# Mutating a minibinder against a glucose-subfamily PTS IIA component

The starting design was a helical minibinder of 91 residues, seated with its first and third helices and a loop against the IIA component of a glucose-subfamily phosphotransferase system (PTS) from Bacillota.

Target: MFKFMNKQDGGIVSPIDGKCINIEDVPDKVFSTRMMGDGFAIIPSDNIVVSPVDGIIVMIPNSKHAFGIKTRSGVEILVHVGLDTVNLKGRGFEIFVKVGDKVKKNMPILKFDDNIMDEMNIDKTTMVIFTAGYNQSIKLECYDREVHRGDTLIK

Starting design: MSRLRAAVPVLIVKAADDPSEEEREELFERAAESLRNFSDESKEEKLRYLRNARKIVAEPEGKGSMMRDPARRKWVLDILDRLIAEAEAEN

Folding the sequences together gives this model.
């Protein structure tokens, strides 16, 4: 059995264009208390969500509002699009991958419809949560600043 | 990092699918298996995490919280209570 090495995973990129915020500032205690894991969030200015890491897709709910990725070293990451997006029941989400697919950083994973989100008054804040296997605190230098999809946020 | 944490996030996200009773039992069984077999955490750490998660789910805050739906909240709390009972029963 080979040792896992964190540097083999590469860095973490922003999955979407927008304003980076501390997870503590997400207006839902399920996320802001770190119950789901440590992480960060983006208030989006665009509607294309890419993979923040190289890995394998391990989970997509039927409502298509989230996806889970497992890296080669065993880090598990959840990307969750929006708050209260369950009420859409998959409406306004288009997913481009399936469970088991190998993905790379900056590869498109899903798209959401801004018109539907705005019509339904959905908070589009997108969370990147480290659900297992990551041993460092998430503290970014870009909080309250604009980031672009694919920008390296954690080396 | 504990695999128990990954099992609870998956449960929470999958709750958005409004799973059938059979699917809920599968989610419970997978989380319970993770609790028993793959977690590096002590019994006390598991209980602390599960009880904190239960508290957050039981008292949803924020307009966008998926746990505001009372029916969904009720069955998620049931699964958390069963996981707590499993952790309490560990040696």
């Amino acid at each position: 059995m080979f040792k896992f090495m964190n540097k083999q995973d590469g860095g973490i990129v922003s999955p979407i264009d927008g304003k980076c915020i501390n997870i503590e500032d997400v207006p839902d205690k399920v996320f802001s208390t770190r119950m789901m894991g440590d992480g960060f969030a983006i208030i989006p200015s665009d509607n294309i969500v890419v993979s923040p890491v190289d890995g394998i897709i391990v989970m997509i709910p039927n409502s298509k509002h989230a996806f889970g990725i497992k890296t080669r070293s065993g880090v598990e990451i959840l990307v969750h699009v929006g708050l209260d997006t369950v009420n859409l029941k998959g409406r306004g989400f288009e997913i481009f991958v399936k469970v088991g697919d190998k993905v790379k950083k900056n590869m498109p994973i899903l798209k959401f419809d801004d018109n539907i989100m705005d019509e339904m008054n959905i908070d589009k804040t997108t969370m990147v949560i480290f659900t297992a296997g990551y041993n460092q605190s998430i503290k970014l230098e870009c909080y309250d600043r604009e980031v672009h999809r694919g920008d390296t946020l954690i080396k | 990092m504990s695999r128990l944490r990954a099992a609870v996030p998956v449960l929470i996200v999958k709750a958005a699918d409004d799973p059938s009773e059979e699917e809920r039992e599968e989610l419970f069984e997978r989380a319970a298996e993770s609790l028993r077999n793959f977690s590096d955490e002590s019994k006390e750490e598991k209980l602390r995490y599960l009880r904190n998660a239960r508290k957050i789910v039981a008292e949803p805050e924020g307009k966008g919280s998926m746990m505001r739906d009372p029916a969904r909240r009720k069955w998620v709390l049931d699964i958390l209570d069963r996981l707590i009972a499993e952790a309490e029963a560990e040696n």

All structures and binding effects here were computed, not measured at the bench.

Binder helix 1 ran across target M36, M59 and L78 toward N62 and S63. Helix 3 gathered around target M35, and the following loop reached target K29 and D84. Each variant mutated the working design, meaning the best binder so far, initially this one.

1. S2I and V13Y changed a loop serine that grazed target T131 and A132, and a helix 1 valine nestled against target M59, P61 and L78. Predicted binding was much weaker. I2 made no lasting contact, Y13 lost P61, and binder D17 lost its hydrogen bonds to target S63. The bulky ring may have displaced that end of the helix.

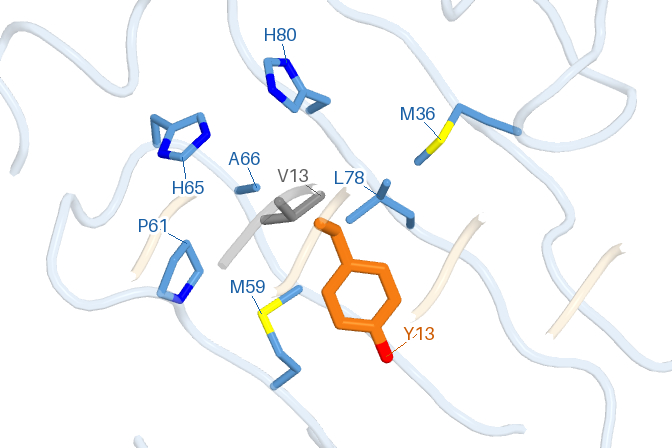
V13Y near target M59, P61 and L78, with the old side chain gray, the new one orange and target residues blue. Only one of the repeated predictions is pictured each time, with dashes for its possible hydrogen bonds; a bond that most other predictions lack is treated as absent in the text.

2. A6H and D17T both lay in helix 1, where A6 shared a backbone hydrogen bond with target T131, and D17 touched target P61 and hydrogen-bonded to N62 and S63. The predicted effect was strongly negative. H6 rested on target E76 and A132, T17 kept only P61, and binder K14 left target M59. Losing hydrogen bonds at both ends probably loosened the helix.

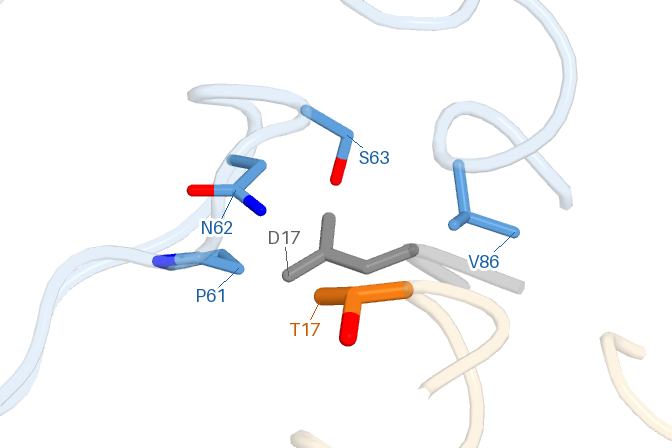
D17T beside target P61, N62 and S63.

3. I56E and K63H replaced a helix 3 isoleucine lying against target K29, V30, T33 and M35, and a loop lysine brushing target D84. The variant greatly underperformed in silico. E56 retained only T33 and M35, H63 skimmed target P27 and D84, and binder G64 lost its backbone bond to D84. A carboxylate likely suited this largely nonpolar patch poorly.

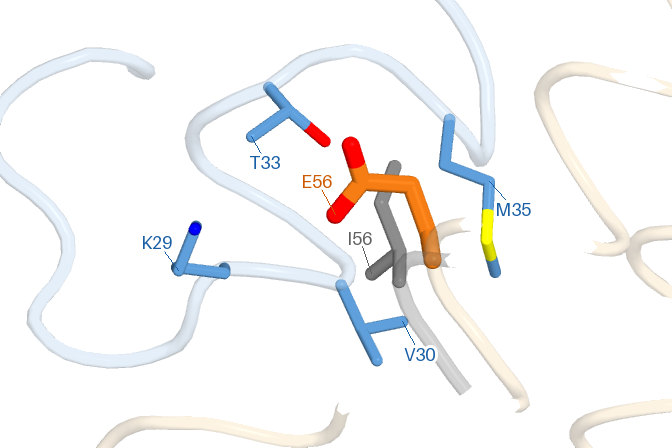
I56E among target K29, V30, T33 and M35.

4. A53S and I56N put polar groups at two helix 3 positions that both leaned on target M35. They were predicted to destabilize the complex severely. S53 now hardly reached M35, and N56 only grazed target K29, T33 and M35. Hydroxyl and amide groups are costly to strip of water, and the methionine presumably offered little in return.

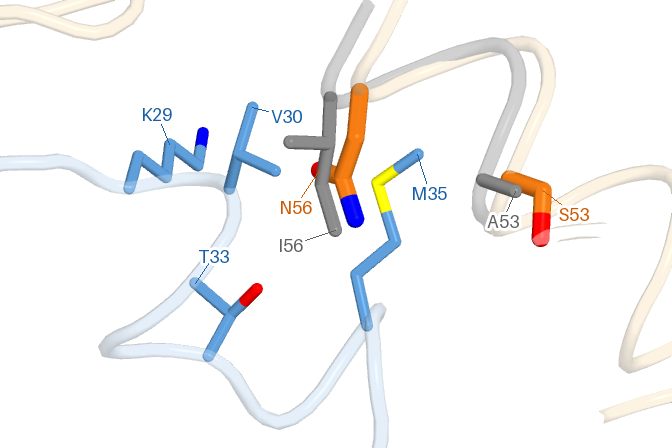
A53S and I56N with target K29, V30, T33 and M35.

5. D17N neutralized the aspartate bonded to target N62 and S63, while R72A shortened a helix 4 arginine just reaching target V86. Predicted binding was weaker. N17 lost the hydrogen bonds and A72 had no steady partner, although binder R68 gained a salt bridge to target D84. A carboxylate may accept bonds from this target loop better than an amide, but R72A could have contributed.

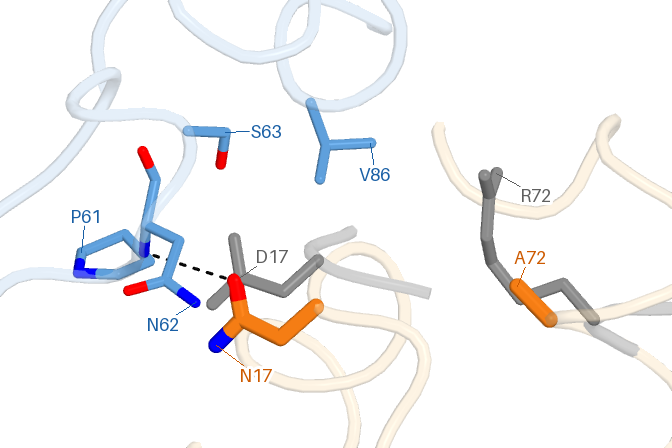
D17N and R72A near target N62, S63 and V86.

6. I56T altered the isoleucine on the target M35 patch, and S65Q a loop serine lightly touching target D28, V30 and D84. This pair underperformed by a wide margin in silico. T56 lost target T33, and Q65 lost V30. Threonine keeps isoleucine's branching but is smaller and more polar, again suggesting a need for hydrophobic bulk at 56.

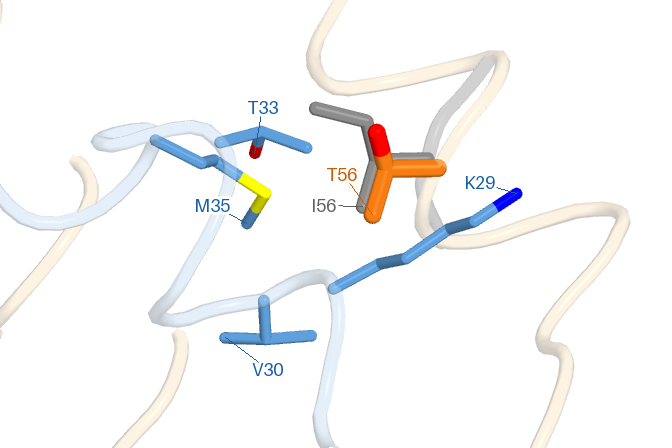
I56T against target K29, V30, T33 and M35.

7. V13Y and D17G enlarged the valine on target M59, P61 and L78 and removed the side chain bonded to target N62 and S63. The predicted effect was large and negative. Y13 traded P61 for target M36, and G17 held no stable contact. Glycine cannot replace the carboxylate's bonds and may also have frayed the helix.

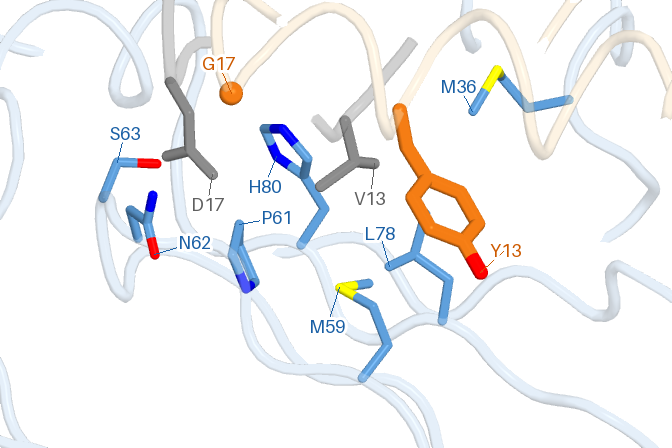
V13Y and D17G with target M36, M59, P61, N62 and S63.

8. V13L lengthened the same valine, and E61K reversed a loop charge that had paired with target K29. Predicted binding was far weaker. Binder K61 still touched K29, without the salt bridge. L13 lost target P61, binder K14 left target M59, and binder D17 stopped bonding to target S63. The resemblance to variant 1 suggests that even leucine crowded this site, though charge repulsion may have added to it.

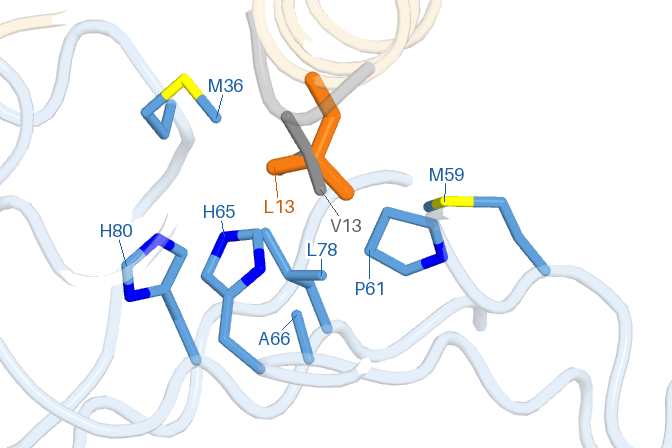
V13L near target M59, P61 and L78.

9. V13A and A16G trimmed helix 1 where it met the target's M59 patch and V86, respectively. The variant underperformed in silico. A13 only brushed target M59, P61 and H65, and G16 scarcely reached V86, which binder M66 now contacted. The smaller residues probably left the interface underfilled.

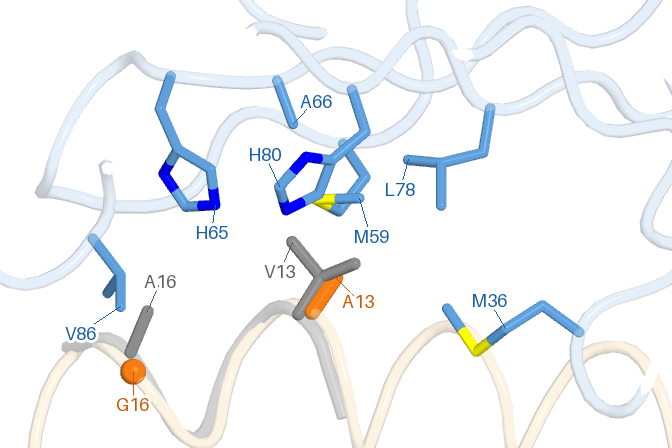
V13A and A16G with target M59, H65, L78 and V86.

10. P9M replaced a helix 1 proline resting on target M36 and T131, and D17L the aspartate bonded to target N62 and S63. Together they were predicted to destabilize the complex greatly. No reliable binding arrangement emerged, so contacts cannot explain the result, although leucine's side chain cannot form aspartate's hydrogen bonds.

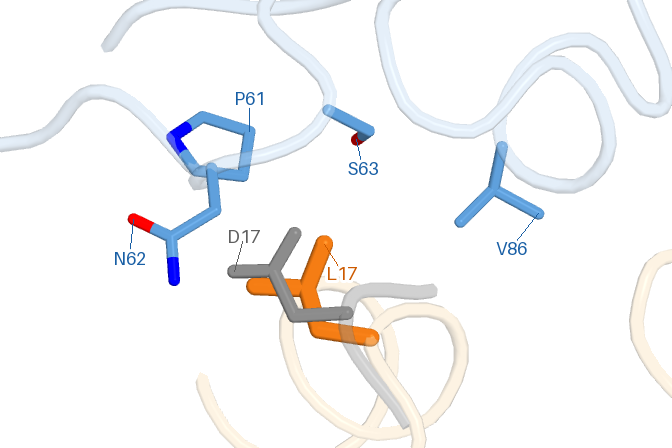
D17L with target P61, N62 and S63.

11. P9A changed that proline on target M36 and T131, while M66I changed a loop methionine grazing target D28 and V86. Predicted binding was much stronger, and this became the working design. A9 kept M36, I66 settled on target V30 with a backbone hydrogen bond to D28, and binder R5 gained contact with target M35, M36 and G37. Alanine may have regularized the helix while branched isoleucine steadied the loop, but neither was tested alone.

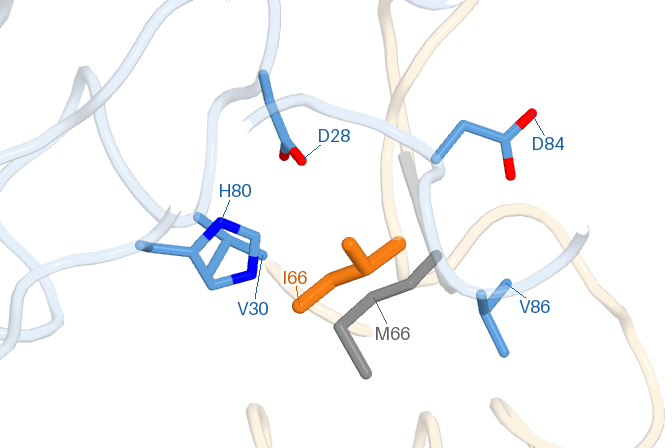
M66I near target D28, V30 and V86.

12. L47I altered a helix 3 residue with no regular target partner, and G64S the loop glycine bonded to the backbone of target D84. The predicted effect was essentially neutral, and neither was kept. S64 preserved that bond and reached target L83, while binder V13 and K14 picked up target H80 and P61, respectively. Losing binder R68's salt bridge to D84 perhaps offset these gains.

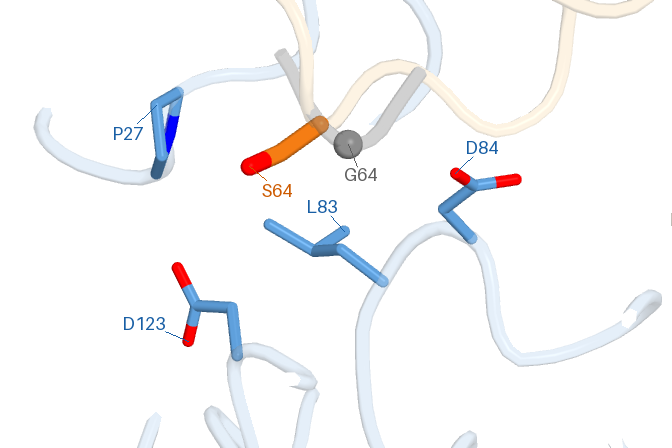
G64S beside target L83 and D84.

13. D17H and I66Y placed rings where the aspartate held target N62 and S63 and the isoleucine met target D28 and V30. The variant fell far short of the working design in silico. H17 merely touched N62. Y66 hydrogen-bonded to target H65 and H80 instead of D28, binder V57 left target M35, and binder R68 lost its salt bridge. The new bonds apparently could not repay those losses.

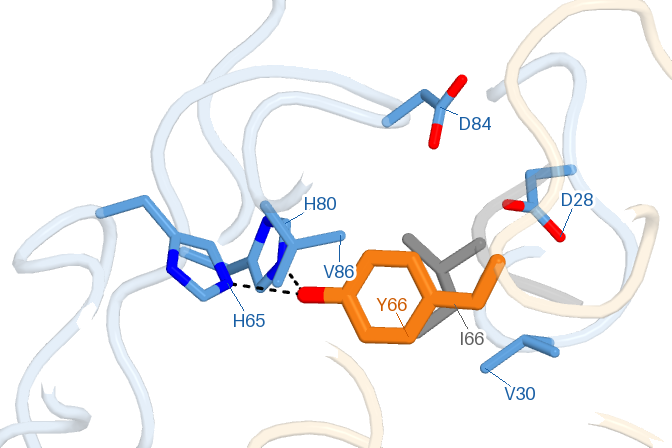
I66Y among target D28, V30, H65 and H80.

14. R5Y and R68N removed two arginines. In helix 1, R5 had lain along target M35, M36 and G37 and bonded to the backbone of F130 and T131; in the loop, R68 had paired with target D84. The predicted effect was sharply negative. Y5 kept only M36, and N68 had no persistent contact. Arginine's long, flexible reach and charged tip probably mattered at one or both sites.

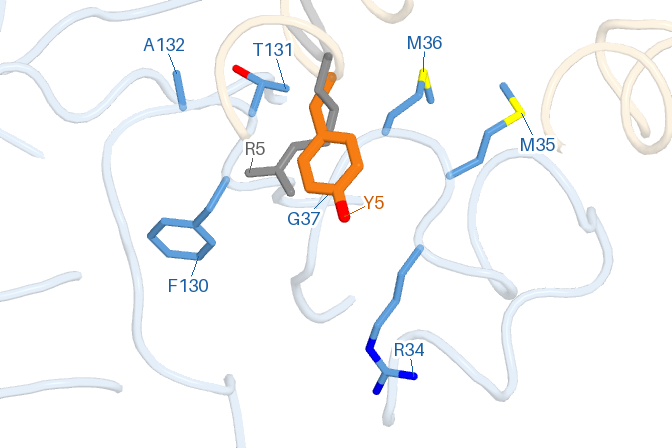
R5Y near target M35, M36, G37, F130 and T131.

15. I12K and R72I changed a helix 1 isoleucine on target M35 and M36, and the arginine now resting on target V86. Predicted binding weakened greatly. K12 touched target V30 and M36, I72 disengaged, and binder I66 reached V86. Binder R5 lost its bond to target F130, binder D18 its salt bridge to target K89, and binder V57 its contact with M35. A charge beside the methionines may have shifted the whole binder.

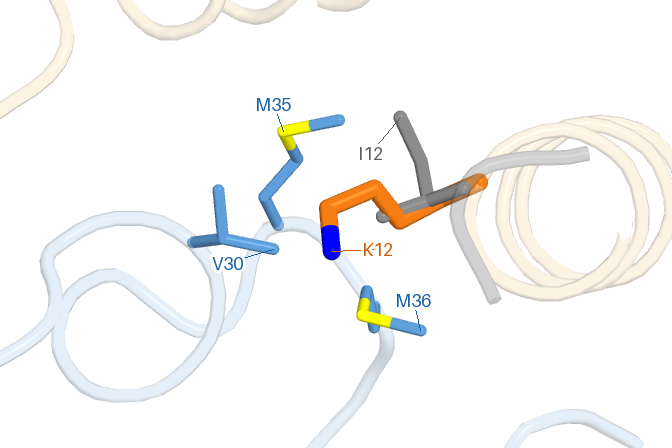
I12K beside target V30, M35 and M36.

16. I12V shortened the same isoleucine on target M35 and M36, and P60A replaced a loop proline with no steady target contact. The pair outperformed the working design in silico and was carried forward. V12 kept M36, A60 grazed target V30, binder V13 gained target H80, and binder I66 gained target F31 and L83, although binder E61 lost its salt bridge to target K29. Either mutation might have let the binder settle closer.

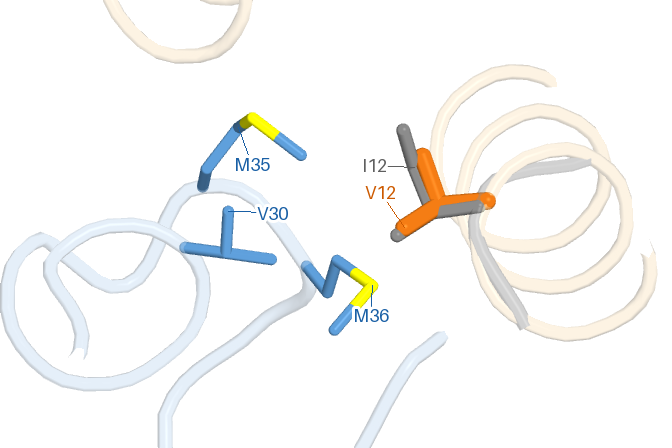
I12V beside target V30, M35 and M36.

17. D17Y and I66Y replaced the aspartate bonded to target N62 and S63 and the isoleucine now against target V30, F31 and L83. They were predicted to destabilize the complex substantially. Y17 only touched N62, while Y66 kept F31 and again bonded to target H65 and H80. Binder S65 and M67 lost target D28 and V30, respectively, suggesting that the loop was pulled aside as helix 1 lost an anchor.

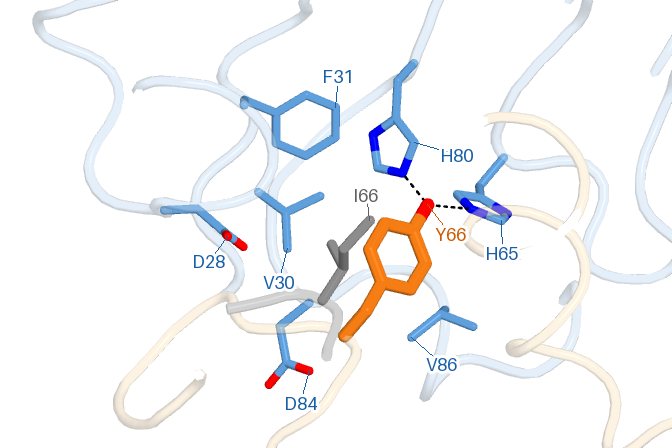
I66Y with target V30, F31, H65 and H80.

The best design overall was variant 16, carrying P9A, I12V, P60A and M66I. Its interface was confidently modelled, and its predicted binding was much stronger than at the start.

Final design: MSRLRAAVAVLVVKAADDPSEEEREELFERAAESLRNFSDESKEEKLRYLRNARKIVAEAEGKGSIMRDPARRKWVLDILDRLIAEAEAEN

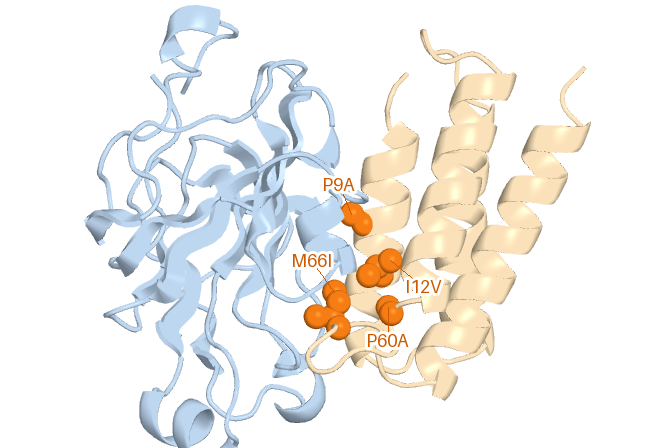
The final complex, with the target pale blue, the binder pale orange and side chains differing from the start as orange spheres.

The predictions favor compact hydrophobic side chains flanked by polar anchors, although paired mutations make each position's role an inference. In binder helix 1, that means alanine at 9 and valine at 12 against target M36, valine at 13 against M59, P61, L78 and H80, and alanine at 16 against V86. The favored anchors are binder R5, bonding to the backbone of target F130 and T131, and binder D17, bonding to that of target N62 and S63. Elsewhere, the models favor nonpolar binder A53 and I56 around target M35, binder I66 against target V30, F31 and L83, and binder R68 opposite target D84. They argue against replacing D17 or R5, resizing position 13, putting lysine at 12 or polar groups at 56, and placing tyrosine at 66, even though it makes new hydrogen bonds.